Tuning a minibinder against a Listeria MqsA family antitoxin

The target is a type II toxin-antitoxin system MqsA family antitoxin from Listeria, or possibly one domain of it.

Target sequence: MKIHQNDLFRLMDVEVEEREEVLQKNNRNSNVKHAQAYQADDVKRLRAKLQMSQKVFAKLMGSSIRTIEYWEAGAKKTSGAANRLMQVFDLDPELPEALGLIEKNE

Starting binder, 78 residues: SSDDADQLFGTAILILLAGWRRGGGKISPEVIEEADQIYERAVAIARASDDDDDDDDDDENIRIGKNNYRQIKSAVLS

This is the structural model for those sequences.
């Protein structure tokens, strides 16, 4: 249900705002929750959820199609930056289009 | 370590996206500056952690993080 995913995204948004003082102290990373690690099956599931080809998903993730292939085969682990980005898109699947990063044909 | 840089790239990206959503599809200059500071710290850590380890996976993760940040920053500014 989308409400539960949006609630989590709002929680991250509130945490960012409440930590403005911490950012001024140059120690921001200690107050942000770590993103989950996306395993091969998680990456495949997310891409299917977004209804994207590997080529389109690679563009979305700022990666090569070969990188997506390696992630989905379990041959290479995802980075923390990639995990964060996937977490956000998993919680808000309409965000890629809303940001203008892709246009989807449904 | 390169792991710390990787987490900071993710944090900088999150700040951009959360700020963009809070602003209703707009992002304030203060949020951009905040994210840029964290991004610069990530880059500095990545350079300092390049201590002859020769781990290609770490180099790839740094490149992905930089590319992700650049792409997202461009999107929230457009």
């Amino acid at each position: 249900m989308k409400i539960h995913q949006n609630d989590l995204f709002r929680l991250m948004d509130v945490e960012v705002e409440e930590r403005e003082e911490v950012l001024q102290k140059n120690n921001r990373n200690s107050n942000v929750k770590h993103a989950q690690a996306y395993q091969a099956d998680d990456v495949k599931r997310l891409r299917a959820k977004l209804q994207m080809s590997q080529k389109v998903f690679a563009k979305l993730m700022g990666s090569s199609i070969r990188t997506i292939e390696y992630w989905e085969a379990g041959a290479k682990k995802t980075s923390g930056a990639a995990n964060r980005l996937m977490q956000v898109f998993d919680l808000d699947p309409e965000l890629p289009e809303a940001l203008g990063l892709i246009e989807k044909n449904e | 370590s390169s792991d710390d840089a990787d987490q900071l790239f993710g944090t900088a990206i999150l700040i951009l996206l959360a700020g963009w959503r809070r602003g209703g599809g707009k992002i304030s200059p203060e949020v951009i500056e905040e994210a840029d500071q964290i991004y610069e710290r990530a880059v500095a850590i990545a350079r300092a952690s390049d201590d002859d380890d020769d781990d290609d996976d770490d180099d790839e993760n740094i490149r992905i993080g930089k590319n992700n940040y650049r792409q997202i920053k461009s999107a929230v500014l457009s």

The site is mostly helical. It includes the target's hydrophobic L8, M12, L85, V88, L95 and L99, its charged K76, R84 and D92, and a stretch of small residues, S79, G80 and A81. The binder faces it mainly with helices 1 and 3. All structures and binding effects here are computed predictions, not measurements.

Each trial mutates the working design, the best binder so far, and is compared with it. Mutations always name binder residues.

Trial 1. Would D6V+R22L hurt how this binder sticks to the target? Result: Yes, it is predicted to hurt badly. In helix 1, D6 rests on target S79 and G80 and hydrogen-bonds to the G80 backbone, while R22 only grazes target D13. The mutant has no reliable modelled placement. Losing polar side chains beside polar partners may be the cause, but the two effects cannot be separated.

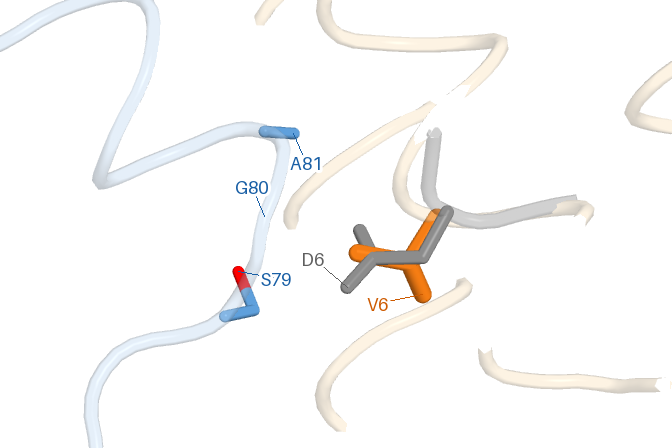
D6V near target S79, G80 and A81, with the old side chain gray, the new one orange and target residues blue. The close-ups each come from a single predicted structure, whose polar contacts are dashed; the description keeps to bonds found in a majority of the models.

Trial 2. Should I worry about R21H+A75E? Result: Yes, binding is predicted to worsen sharply. R21, in helix 1, forms a salt bridge with target D92; histidine instead contacts target L8 and the Q5 backbone. In helix 3, A75 touches target L99 and L101, while glutamate keeps only L99. The lost bridge and a charge beside leucine are both plausible costs.

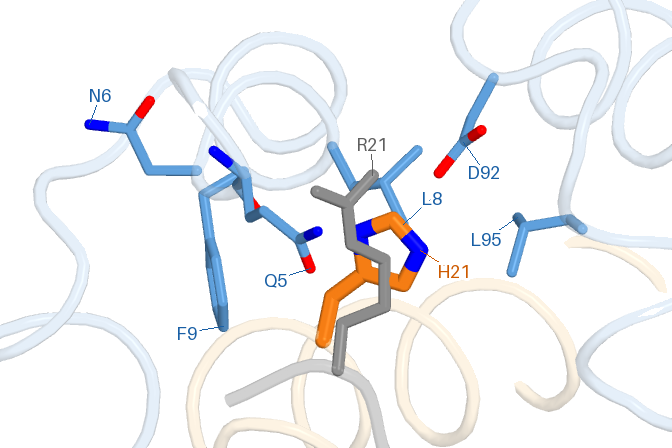
R21H with target Q5, L8, D92 and L95.

Trial 3. Is N67D+A75Y something I'd regret ordering? Result: Probably; predicted binding gets much worse. No trustworthy bound structure emerges. N67, in helix 3, hydrogen-bonds to the backbone of target G62, and aspartate lacks its amide donor. Tyrosine may also be too bulky where A75 meets target L99 and L101.

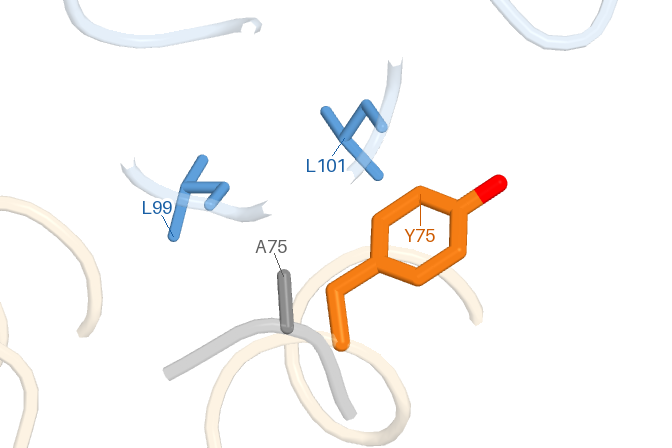
A75Y beside target L99 and L101.

Trial 4. Does L17H+A18P compromise recognition of the target? Result: Yes, severely in the prediction. The complex no longer has a dependable arrangement. Histidine puts a polar ring where L17 nestles against target V88, L95 and L99. A18 has no consistent contact, but proline could disrupt helix 1.

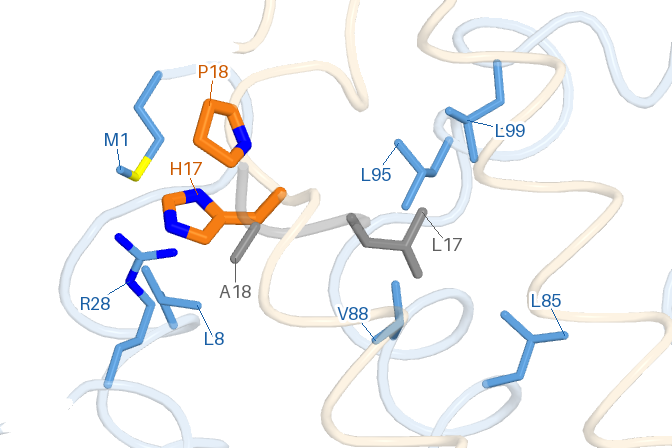
L17H+A18P with target L8, V88, L95 and L99.

Trial 5. Would the L14Y variant bind more weakly or more strongly? Result: Probably neither; the predictions are roughly equal. Tyrosine keeps this helix 1 position's contacts with target M12 and R84, adds L8, L11 and V32, and hydrogen-bonds to the target L8 backbone. Binder D6 loses its bond to target G80, perhaps offsetting the gains. The starting binder remains the working design.

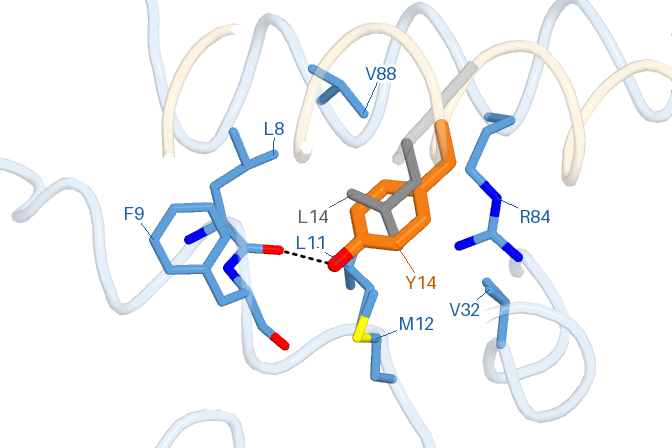
L14Y among target L8, L11, M12, V32 and R84.

Trial 6. Would F9I hurt binding? Result: No, it is predicted to help. F9, in helix 1, scarcely reaches target A81, whereas isoleucine sits against it, suggesting that a compact side chain fits better than a ring. Binder R21 also gains contact with target L95, binder I38 with target R19, and binder E60 forms a salt bridge with target K76. F9I enters the working design.

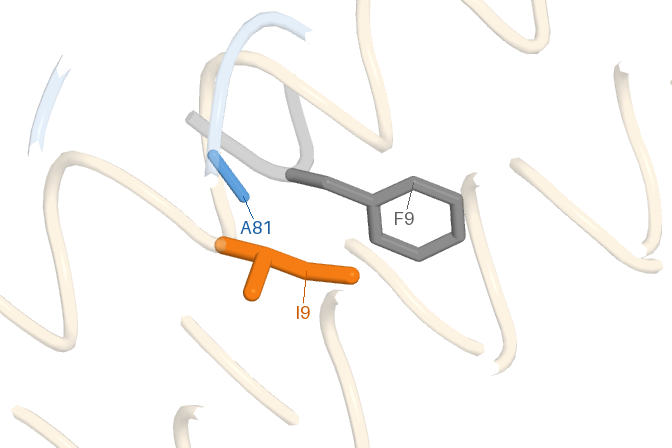
F9I next to target A81.

Trial 7. Is Q71M cause for concern? Result: No, it seems to leave predicted binding alone. Glutamine and methionine, similar in length, both lie against target L101 from helix 3. Small contact gains and a loss in helix 1 bring no clear advantage, so Q71 stays.

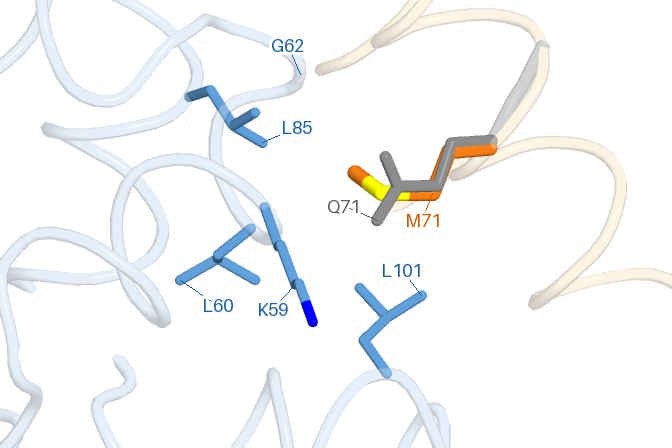
Q71M with target L85 and L101.

Trial 8. Would I regret ordering Q7F+I13K? Result: Probably; modelled binding is far worse. In helix 1, Q7 touches and hydrogen-bonds to target H34; phenylalanine cannot make that bond and meets target V22 instead. Lysine brings a charge to position 13, which only brushes the target before and after. Binder I9 loses target A81, and the binder's salt bridge to target K76 breaks. Either mutation could be responsible.

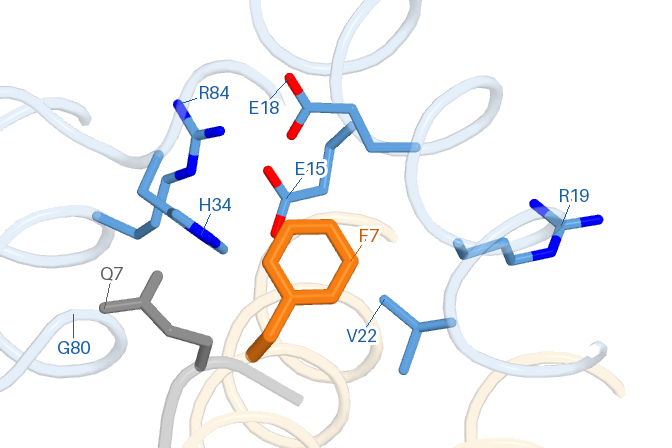
Q7F with target V22 and H34.

Trial 9. Does Q7N+I64D compromise recognition? Result: No, predicted recognition improves. The shorter asparagine still touches target H34, though without the hydrogen bond. In helix 3, I64 skims target M61, G62, S63 and T67, and aspartate skims just G62 and S63. These contacts do not explain the gain. Both mutations join the working design.

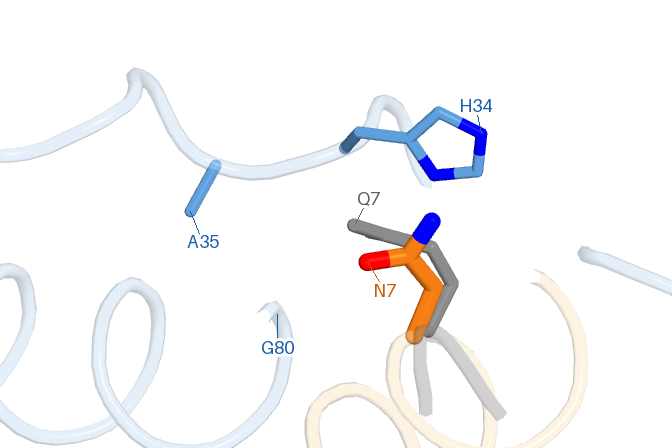
Q7N near target H34, A35 and G80.

Trial 10. Would G10N+R21N bind more weakly or more strongly? Result: Much more weakly, most likely, as the prediction finds no convincing complex. G10, in helix 1, lies close to target A81 and R84, where a side chain might crowd. Asparagine at 21 is uncharged and probably too short to replace arginine, which now spans target Q5, L8, L95 and D92.

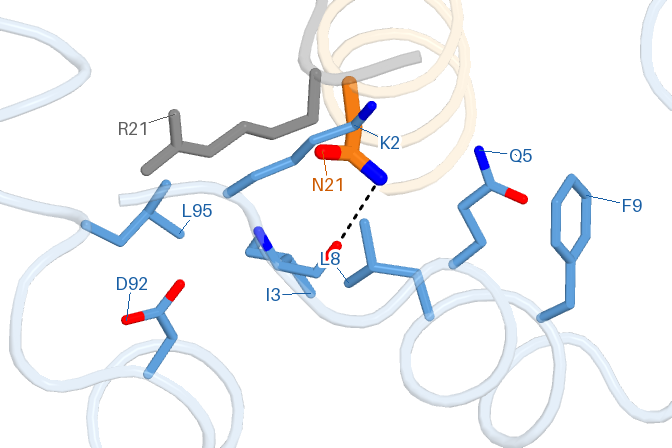
R21N with target Q5, L8, D92 and L95.

Trial 11. Would R21I+I38T hurt binding? Result: Yes, it is predicted to hurt. Isoleucine at 21 touches target I3, Q5 and L8 but gives up L95 and the D92 salt bridge. Position 38, in helix 2, has no lasting contact with either side chain. That points toward position 21, although threonine could affect the binder's own fold.

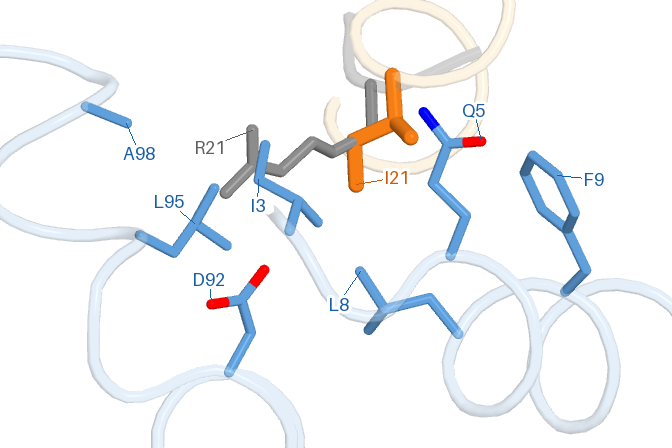
R21I among target I3, Q5, L8 and D92.

Trial 12. Should L14R+I38W worry me? Result: Yes, a large drop in binding is predicted. L14 lies against target L11, M12 and R84. Arginine hydrogen-bonds to target Q87 but leaves L11 and M12 and brings its positive charge close to R84, which probably repels it. Tryptophan at 38 finds no regular partner. The binder shifts, its I9 losing target A81 and its R21 losing target L95.

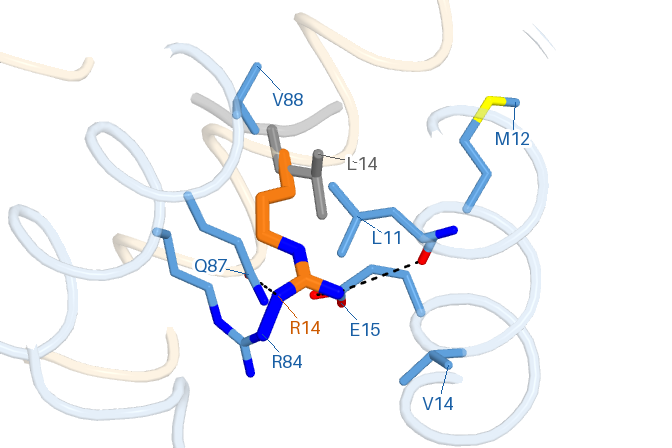
L14R with target L11, M12, R84 and Q87.

Trial 13. Is L17I+N61D an order I'd regret? Result: No, it improves predicted binding. Isoleucine preserves leucine's hydrophobic contacts with target V88 and L95. In helix 3, aspartate keeps N61's contact with target S79 and takes over the salt bridge to target K76 from binder E60. Binder A18 also gains target L8. The new charge pairing may help, but neither mutation is tested alone. Both are carried forward.

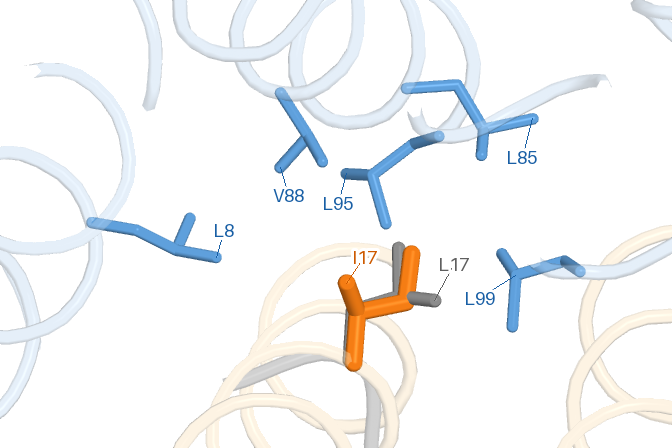
L17I with target V88, L95 and L99.

Trial 14. Does R21Q+D64L compromise recognition? Result: No, predicted recognition is about the same. Glutamine loses arginine's contacts with target Q5, L8, F9 and L95 but still reaches D92, through a hydrogen bond. Leucine at 64 settles against target S63 and W71, which may compensate. Other contacts come and go, and the working design is unchanged.

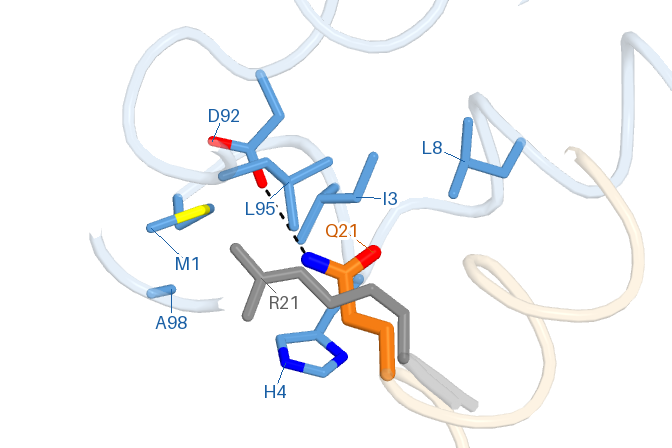
R21Q with target L8, D92 and L95.

Trial 15. Would E34N+A75Q bind more weakly or more strongly? Result: Probably neither; the two are predicted to be about level. Asparagine drops the hydrogen bond from E34, in helix 2, to target N29. Glutamine at 75 trades alanine's contact with target L99 for glancing ones with L99, G100 and L101. Binder I17 picks up target L99 and binder E60 regains target K76, possibly balancing the losses. Neither mutation is kept.

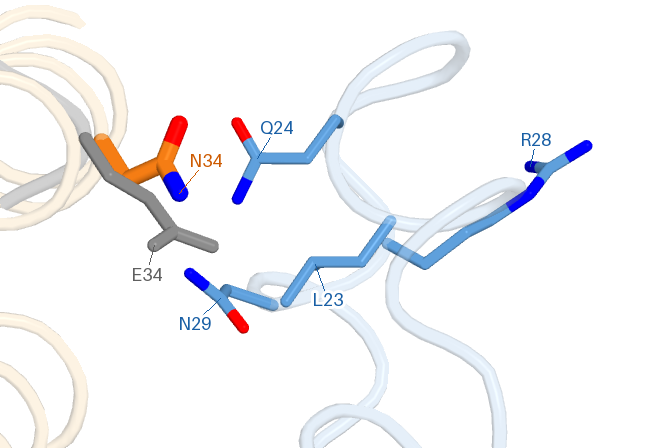
E34N near target R28 and N29.

Trial 16. Would I9R+L14E hurt binding? Result: Yes, it is predicted to hurt greatly. No credible docked structure remains. Both mutations put charges at hydrophobic contacts, I9 against target A81 and L14 against target M12 and R84. Burying those charges may cost more than glutamate could gain by pairing with R84.

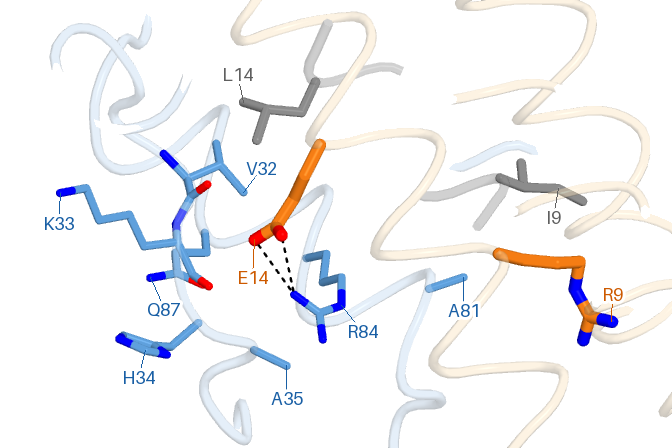
I9R+L14E with target A81, R84 and Q87.

The best design overall comes from trial 13 and carries Q7N+F9I+L17I+N61D+I64D. It is predicted to bind far better than the starting binder, with a confidently modelled interface.

Final sequence: SSDDADNLIGTAILILIAGWRRGGGKISPEVIEEADQIYERAVAIARASDDDDDDDDDDEDIRDGKNNYRQIKSAVLS

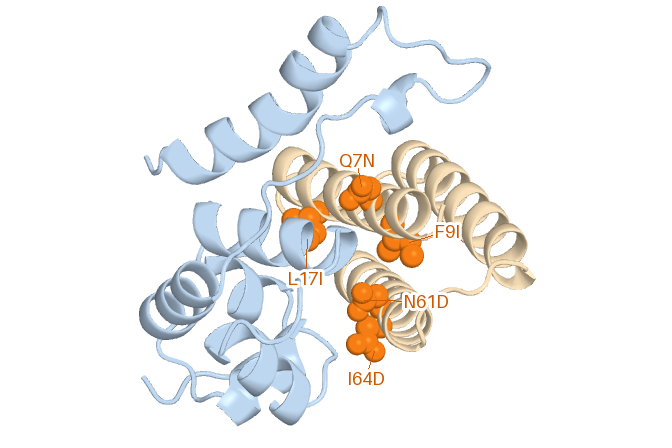
The final complex, with the target pale blue, the binder pale orange and side chains that differ from the start as orange spheres.

The predictions favor a largely hydrophobic face on binder helix 1: isoleucine at 9 against target A81, leucine or tyrosine at 14 against target M12 and R84, and an aliphatic residue at 17 against target V88 and L95. Binder W20, never varied, covers target L95, A98 and L99.

Around that face, they favor a long polar side chain at 21 that reaches target D92, aspartate at 61 near target K76, and a small amide at 7 beside target H34. Binder D6 is best left by target S79. Binder positions 34, 64 and 71 appear more tolerant.

The features to avoid all come from paired mutations, so each is a suspect only: charges at binder positions 9, 13 or 14, histidine at 17, proline within helix 1, added bulk at 10, aromatic or acidic residues at 75, and side chains at 21 that lose touch with target D92.